# Side-chain swaps in an antibody Fv against a bacterial GIY-YIG domain-containing protein

The target, a bacterial GIY-YIG domain-containing protein: MWYIYIIRCGDNSLYTGIATDVERRFEEHQRDKGARYLRGRGLLQLVFQRAVGTRSQASKVEYQIKKLSKVRKETLISDGGLFENFLISR

The starting Fv, with VH and VL each numbered sequentially: VH: EVQLVQSGAEVKKPGESLKISCKGSGYNSKYVLYGWVRQMPGEGLEWLGIIDLLRELTKYSPSFQGQVTISVDKSINTAYLHWSSLKASDTAMYFCARFVVIPPEGAFELDEYEPWGQGTLVTVSS VL: EIQMTQSPSTLSASVGDRVTITCRASQSLFNSLAWYQQKPGKAPKLLIYKASNLQSGVPSRFSASGSGTEFTLTISGLQPDDFATYYCQQQLNFDFAFGQGTKVEIK

Modelled complex:
């Protein structure tokens, strides 16, 4: 099972990723052993997590979420019903 | 279960240094930020700042920047609030808390995420 | 920096009353707002997270609504245990500012 997740950074930017184990992946990011983009971004906070399915399905959802504006990502984080729209449109 | 246990009450004089502690037990989630909150006698709650346990990164409330130091000893899951020189206006109750923004899916039980310590009364008087 | 304004400052009510407390933010929080109850000499207790979700173990007479910049906490059928001070707290962007508090007193 692959999950989509979003991390809030200390500079208030949002990072989107996929993983099979979000908790372990988030720990890797916090230890600077994860994504290079997250290094030096200050505090990290996991703010969104959803099950998707296969890696291919999660990668497609990840691509779509990365295209969203920050305001739209914030809206997605606050209203989980919007995520189901991404799954349905697949 | 998650518990935050704070160090005992302190009676100090102006100009003295002080370091109070908040020790976590029962749960070591990486999603948890330690926060410090002040409540002056008869007043409301004021956040002082937060610290990330693993990265030892801090963010202070603008009102308290430079007035206190927040630190952590991650080997013993303990957060600290430190004054190098106390003032009478530092007299207050100090709480520690774990502030967590819960992921919508796969979220942890909330009673495990936002525990508060019992408070540490600090009295600074001549 | 997001400023939080809570109203009223004090509210006198009787057992059985319906009371409503309002919290306003200077900019959108989306749903990143919590409500706490505090009794004298005690640590705050979480009531509501993410603007409207009731914390486990909190009585169903507590409810909350709102998003963006305006949020409300409602107690339907006030009980003796509910006389306390209530705080909203924003939790967006590593900013954890509290409202000023609302003291709910017995009439």
């Amino acid at each position: 099972m692959w999950y989509i997740y979003i991390i809030r950074c200390g500079d208030n930017s949002l990072y989107t990723g996929i993983a099979t184990d979000v908790e372990r992946r988030f720990e890797e990011h916090q230890r600077d052993k994860g994504a290079r983009y997250l290094r030096g971004r200050g505090l990290l906070q996991l703010v969104f997590q959803r099950a998707v399915g296969t890696r291919s399905q999660a990668s497609k959802v990840e691509y779509q979420i990365k295209k969203l504006s920050k305001v739209r990502k914030e809206t997605l984080i606050s209203d989980g019903g919007l995520f189901e729209n991404f799954l349905i449109s697949r | 279960e998650v518990q935050l246990v704070q160090s005992g009450a302190e009676v100090k004089k102006p100009g003295e240094s002080l370091k109070i502690s908040c020790k976590g037990s029962g749960y070591n989630s990486k999603y948890v930020l330690y926060g410090w909150v002040r409540q002056m006698p008869g007043e409301g709650l004021e956040w002082l700042g937060i610290i990330d346990l693993l990265r030892e990164l801090t963010k202070y409330s603008p009102s308290f920047q430079g007035q206190v130091t927040i630190s952590v000893d991650k080997s013993i899951n303990t957060a600290y609030l430190h004054w190098s020189s106390l003032k009478a206006s530092d007299t207050a109750m100090y709480f520690c808390a774990r502030f967590v923004v819960i992921p919508p899916e796969g979220a942890f039980e909330l009673d495990e995420y936002e525990p508060w310590g019992q408070g540490t009364l600090v009295t600074v008087s001549s | 920096e997001i400023q939080m304004t809570q109203s009223p400052s004090t509210l006198s009510a009787s057992v059985g009353d319906r009371v409503t407390i309002t919290c306003r933010a200077s900019q959108s929080l989306f749903n990143s707002l919590a409500w706490y109850q505090q009794k004298p000499g005690k640590a705050p207790k979480l009531l509501i997270y993410k603007a409207s979700n009731l914390q486990s173990g909190v009585p169903s007479r507590f409810s909350a609504s709102g998003s963006g910049t305006e949020f409300t906490l409602t107690i339907s059928g006030l009980q003796p245990d509910d006389f306390a001070t209530y705080y909203c707290q924003q939790q967006l962007n590593f900013d954890f500012a509290f409202g000023q508090g609302t003291k709910v007193e017995i009439k």

All structures and outcomes here are computed, with each effect judged by comparing predicted interfaces, and none is measured.

## VL L92Y

Carrying VL L92Y, the binder is predicted to attach more firmly. Leu92, in CDR-L3, only grazes the target's Arg8 and Glu74. Tyrosine packs against both and hydrogen-bonds to Glu74, although neighbouring VL Asn93 loses its hydrogen bond to Arg8. A longer side chain with a polar tip seems to suit this charged patch, and the variant becomes the working design.

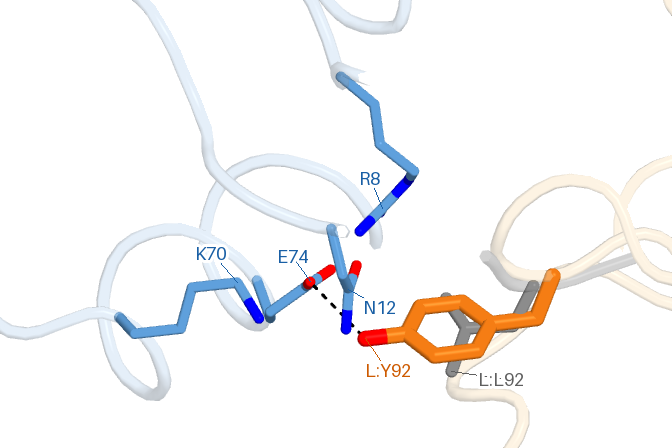
VL L92Y beside Arg8, Asn12, Lys70 and Glu74, with the old side chain gray, the new one orange and target residues blue. Dashes in these pictures mark polar contacts in a single prediction; some don't hold up in repeat predictions, and the text doesn't count them.

## VH R55L

For VH R55L, the prediction is that binding falls sharply. Arg55, in CDR-H2, lies against the target's Gln30 and Leu44, forms a salt bridge with Asp32 and hydrogen-bonds to the Gly42 backbone. Leucine can supply neither polar interaction, which probably explains why the model cannot place this variant reliably. Arginine stays.

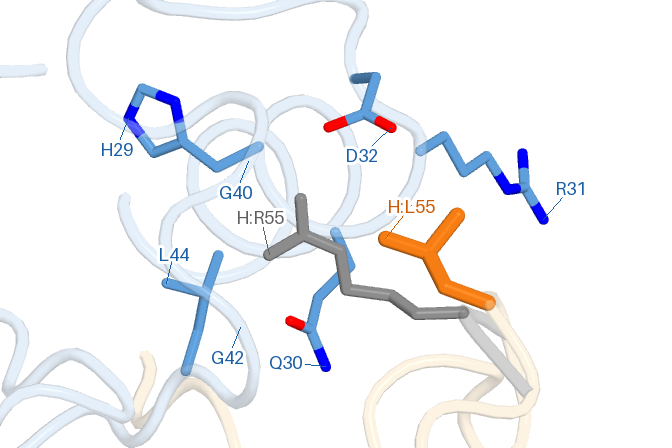
VH R55L laid onto the earlier design's pose, near target Gln30, Asp32, Gly42 and Leu44.

## VH P104V and VL F94N

If tested, VH P104V with VL F94N should come out far behind the working design. Pro104, in CDR-H3, rests on target residues Leu46 to Gln49, while Phe94, in CDR-L3, covers Arg8 to Gly10 and Leu43 to Gln45. No trustworthy pose emerges. Losing either proline's rigidity or the broad aromatic surface could be responsible, and neither swap is kept.

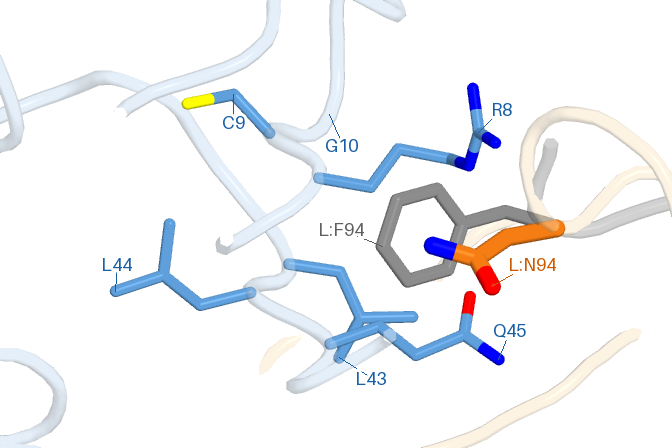
VL F94N with target Arg8, Cys9, Gly10, Leu43, Leu44 and Gln45.

## VH A107G and F108Y

The predicted effect of VH A107G with F108Y is stronger binding. In CDR-H3, Ala107 brushes the target's Gln49 and Phe108 packs against Glu23, yet neither replacement holds a steady contact.

The gains lie earlier in the loop. VH Val101 and Ile102 now pack against the target's Phe26, and Val101 makes a backbone-to-backbone hydrogen bond with Leu46, while VH Glu105 gives up its packing and salt bridge with target Arg50. The loop may be settling differently, perhaps helped by glycine's flexibility, but the swaps cannot be credited separately. Both enter the working design.

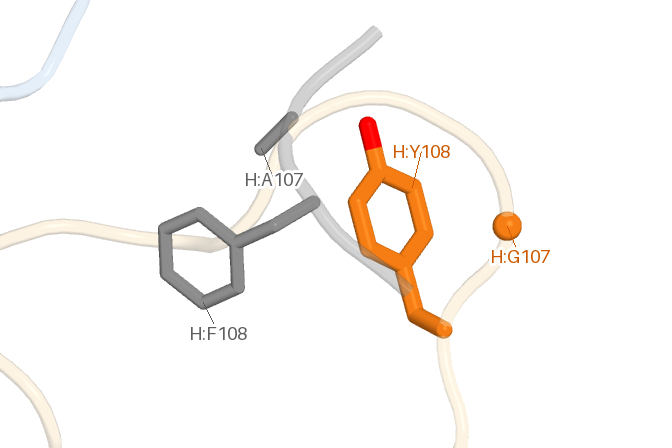
VH A107G and F108Y, with the old binder laid onto the new pose and no target residue close enough to draw.

## VH D111I

One would expect the VH D111I variant to bind more weakly than the working design. Neither side chain at this CDR-H3 position steadily touches the target, so the effect is presumably indirect. VH Lys30 and Tyr31 gain contacts with the target's Glu27 and Glu23 respectively, but VH Ile50 leaves Leu43, and VH Val101 loses Phe26 and its bond to Leu46. Aspartate may help shape the loop, and it stays.

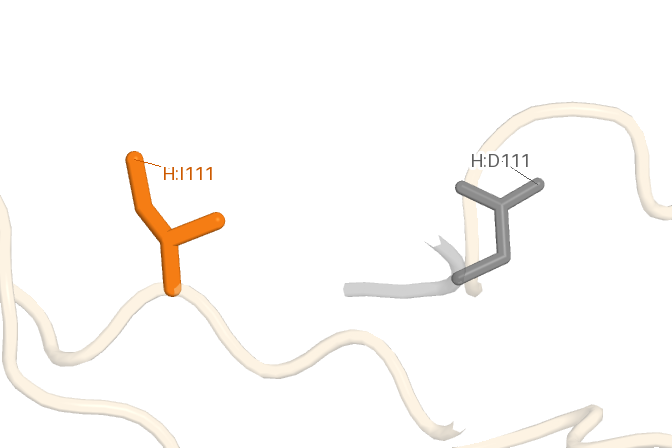
VH D111I, with the old binder laid onto the new pose and no target residue within drawing range.

## VH L54Y and R55S

With VH L54Y and R55S, the binder is predicted to attach far less firmly. Both original CDR-H2 residues lean on the target's Gln30, and Arg55 now hydrogen-bonds to the backbones of Gln30 and Gly42. The variant has no reliable pose and is dropped. Serine's short reach is a plausible cause, given the earlier loss on replacing arginine, though the bulky tyrosine may contribute.

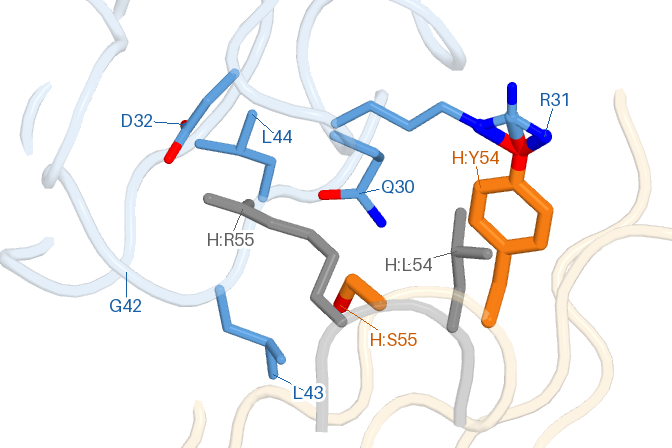
VH L54Y and R55S near target Gln30, Arg31, Asp32, Gly42 and Leu44.

## VL Y92H

The computed call for VL Y92H is a steep drop in binding. In the working design, Tyr92 packs against the target's Arg8, Asn12 and Glu74 and hydrogen-bonds to Asn12, Lys70 and Glu74. Histidine only skims Arg8 and Glu74, and VH Val101 also loses its contacts with target Phe26 and Leu46. A polar ring alone appears insufficient without tyrosine's reach, so Tyr92 remains.

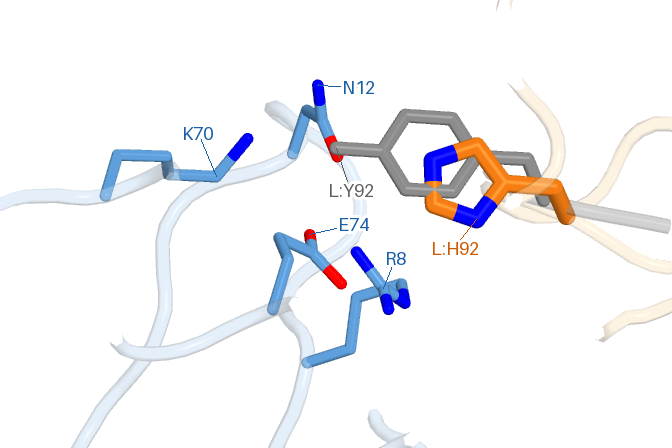
VL Y92H with target Arg8, Asn12, Lys70 and Glu74.

## VH D52Q

In a test, VH D52Q should come out about level with the working design. Asp52, in CDR-H2, packs against the target's Leu43. The longer glutamine keeps that contact and adds hydrogen bonds to Gln30 and the Leu44 backbone. However, VH Val101 and Ile102 come away from target Phe26, and the backbone bond to Leu46 goes. Gains and losses may cancel, and the swap is not adopted.

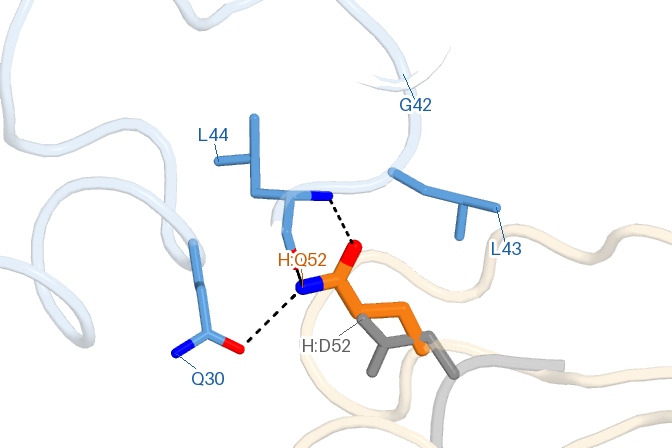
VH D52Q near target Gln30, Gly42, Leu43 and Leu44.

## VH I50L and R55Y

The expected result of VH I50L with R55Y is much weaker binding. Ile50, in CDR-H2, touches the target's Leu43, and Arg55 bonds to the Gln30 and Gly42 backbones. The model finds no dependable placement for the variant. Tyrosine is large but lacks arginine's flexibility and charged, hydrogen-donating tip, making it the likelier culprit, although I50L is not examined alone. Both are set aside.

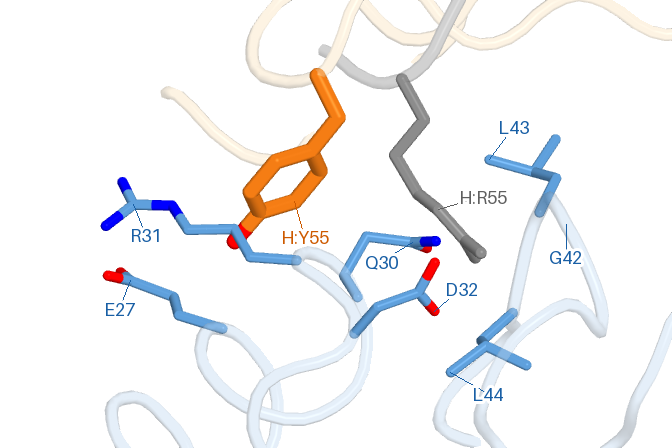
VH R55Y near target Glu27, Gln30, Asp32, Gly42 and Leu44.

## VL N31H and N93Y

One would expect VL N31H with N93Y to bind far more weakly than the working design. Asn31, in CDR-L1, packs against the target's Ser78 and bonds to its backbone, and histidine still hydrogen-bonds to that residue. Asn93, in CDR-L3, touches target Asn12, while tyrosine adds packing and a hydrogen bond at Gly10.

Those local contacts do not explain the loss. The pose shifts, however, and VH Tyr31 and Val101 lose their packing on target Glu27 and Phe26 respectively. The larger rings may be accommodated at the expense of the overall fit, and both asparagines stay.

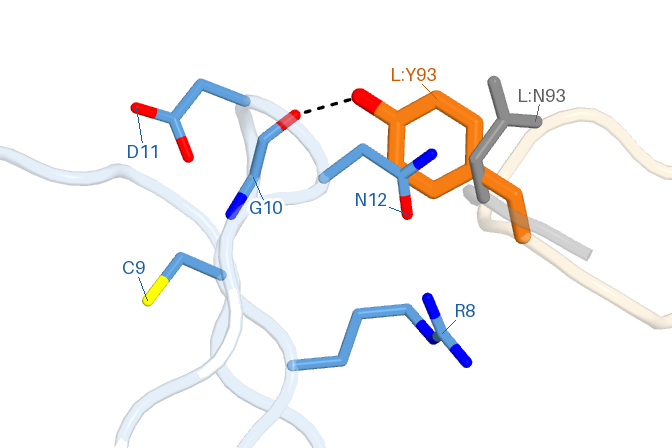
VL N93Y beside the target stretch from Arg8 to Asn12.

## VH V101Q

Carrying VH V101Q, the binder is predicted to attach about as firmly as before. Valine packs against the target's Phe26 and Gln45. Glutamine keeps Phe26 and the backbone bond with Leu46, and trades Gln45 for hydrogen bonds to Gln30 and the Leu44 backbone. Elsewhere, VH Tyr31 and Glu105 gain packing while VH Ile50 loses it. A bond made by the main chain can survive a new side chain, which may explain the tolerance. The working design keeps valine.

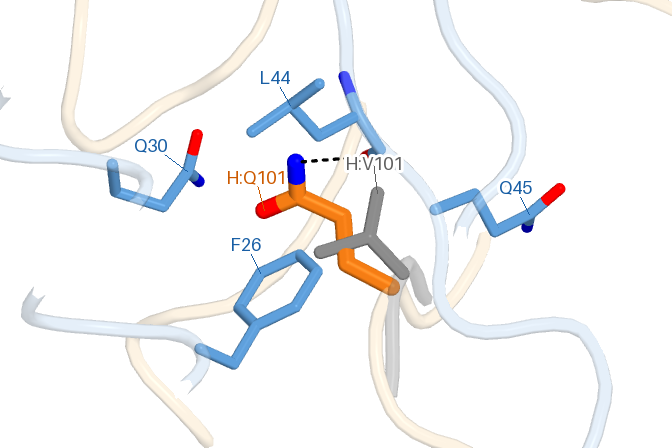
VH V101Q with target Phe26, Gln30, Leu44 and Gln45.

## VH I50P

For VH I50P, the prediction is that binding goes down. Isoleucine packs against the target's Leu43, which proline hardly reaches. VL Asn93 and Phe94 also lose packing on target Asn12 and Arg8 respectively, and new contacts from VH Tyr31 and Asp52 apparently do not compensate. Proline offers less hydrophobic reach and may distort the local backbone, so Ile50 remains.

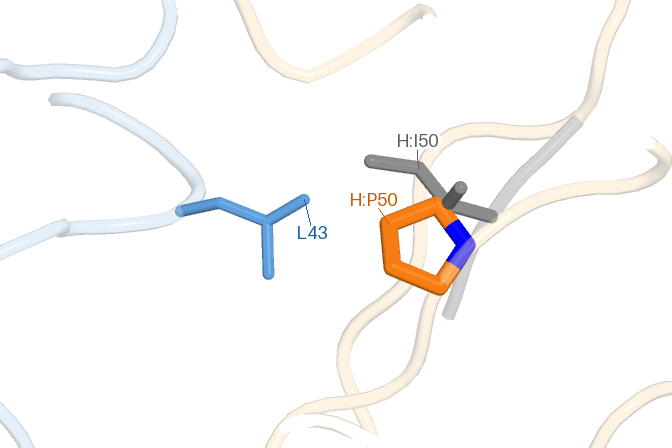
VH I50P beside target Leu43.

## VH I102L

If tested, VH I102L should finish roughly even with the working design. Both isomers pack against the target's Glu23 and Phe26, and leucine also reaches Leu46. VH Tyr31 and Glu105 gain packing, while VL Phe30 loses target Val71 and VL Tyr92 loses its bond to Lys70. Either aliphatic shape seems to serve against the Phe26 ring, and isoleucine is retained.

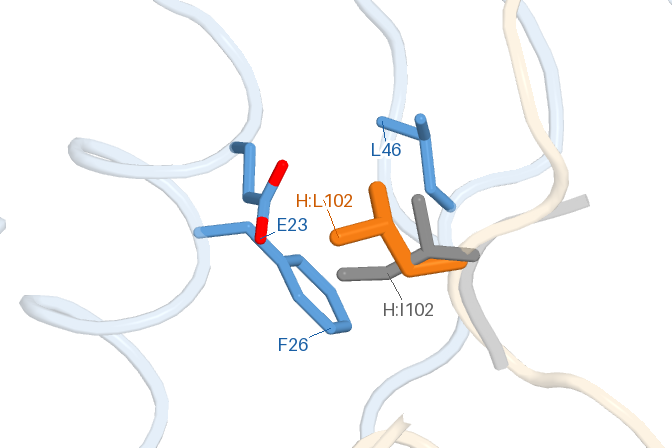
VH I102L with target Glu23, Phe26 and Leu46.

## VH L54E and VL Y92L

The modelled effect of VH L54E with VL Y92L is far weaker binding. The first puts a charge where leucine packs against the target's Gln30, and the second removes the hydroxyl that bonds to Asn12, Lys70 and Glu74. No credible pose results, and the pair is discarded. The starting design docks with Leu92, so the glutamate may share the blame.

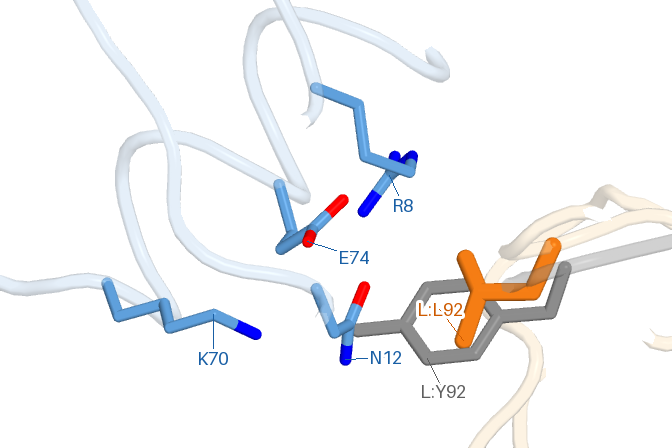
VL Y92L near target Arg8, Asn12, Lys70 and Glu74.

## VL N93Y and F94I

One would expect the variant with VL N93Y and F94I to bind much less tightly. Tyr93 touches the target's Asn12 as asparagine does, but Ile94 keeps only Leu43 from the broad patch under phenylalanine, and the pose shifts. A branched side chain probably cannot replace the flat ring, although N93Y also appears in the earlier variant whose pose moves. Neither swap is carried forward.

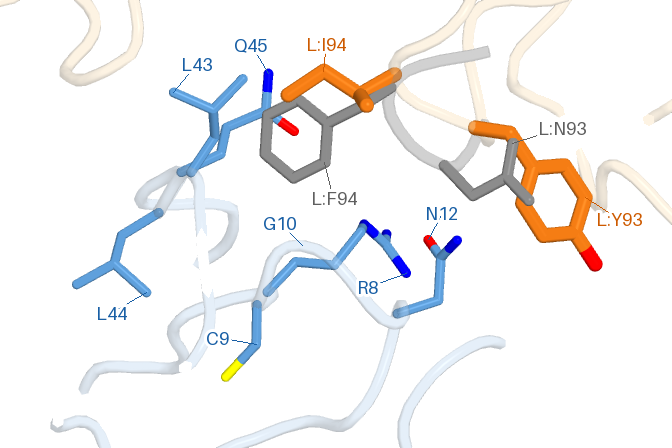
VL N93Y and F94I with target Arg8 to Gly10, Asn12 and Leu43 to Gln45.

## VL F30M

With VL F30M, the binder is predicted to hold on far less firmly. Phe30, in CDR-L1, lies against Val71 and Glu74 on a target helix. Methionine keeps only Glu74, and VL Phe94 loses target Arg8, while VH Ile102 gains Leu46. A rigid ring may seat VL better than a flexible chain, though these modest changes do not fully explain so large a drop. Phenylalanine stays.

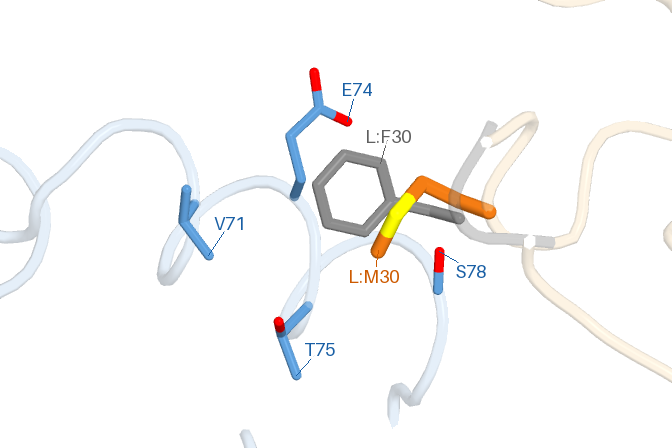
VL F30M beside target Val71, Glu74, Thr75 and Ser78.

## VL Y92N and F94V

The computed call for VL Y92N with F94V is that binding is sharply down. Asparagine is probably too short for tyrosine's bonds to target Asn12, Lys70 and Glu74, and valine too small to span Arg8 to Gly10 and Leu43 to Gln45. The model cannot settle on a pose, so the contributions remain unresolved, and the working design is unchanged.

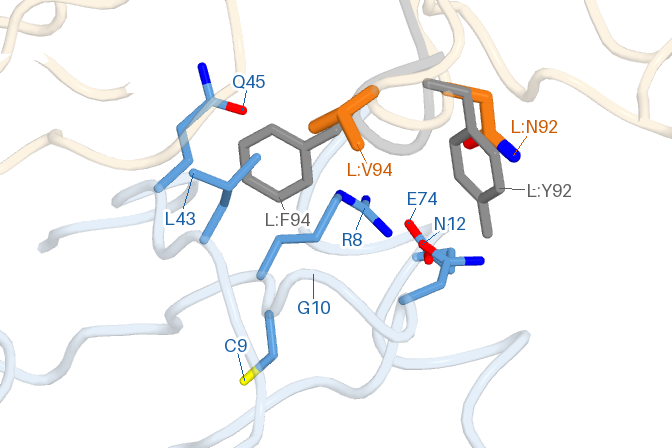
VL Y92N and F94V laid onto the earlier design's pose, near target Arg8, Asn12, Leu43, Gln45 and Glu74.

## The final design and what the target favors

The best design combines VL L92Y with VH A107G and F108Y. Its modelled interface is confident, and it is predicted to bind far better than the start.

Its sequence: VH: EVQLVQSGAEVKKPGESLKISCKGSGYNSKYVLYGWVRQMPGEGLEWLGIIDLLRELTKYSPSFQGQVTISVDKSINTAYLHWSSLKASDTAMYFCARFVVIPPEGGYELDEYEPWGQGTLVTVSS VL: EIQMTQSPSTLSASVGDRVTITCRASQSLFNSLAWYQQKPGKAPKLLIYKASNLQSGVPSRFSASGSGTEFTLTISGLQPDDFATYYCQQQYNFDFAFGQGTKVEIK

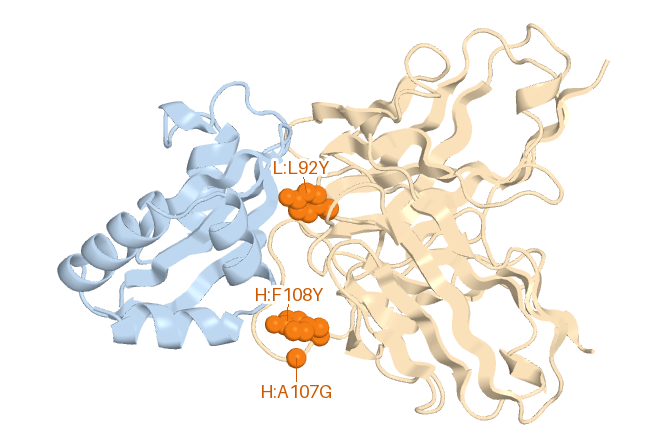
The final complex, with the target pale blue, the binder pale orange and side chains that differ from the start as orange spheres.

On VL, the predictions favor aromatic rings: tyrosine at 92 to reach the target's Asn12, Lys70 and Glu74, and phenylalanine at 30 against Val71 and Glu74. Phenylalanine also looks preferable at 94, spanning Arg8 to Gly10 and Leu43 to Gln45, though it is only ever replaced alongside another swap.

On VH, they favor arginine at 55 to bond to the target backbone at Gln30 and Gly42, and isoleucine over proline at 50, against Leu43. CDR-H3 does best with Gly107 and Tyr108 together and Asp111 retained, letting positions 101 and 102 meet the target's Phe26. Glutamine at 52 or 101 and leucine at 102 are each tolerated without clear gain.

The predictions argue against replacing VH Arg55, shrinking those VL aromatics, or enlarging VL Asn31 and Asn93 together. They also caution against trusting a new hydrogen bond on its own, since it may come with lost contacts elsewhere.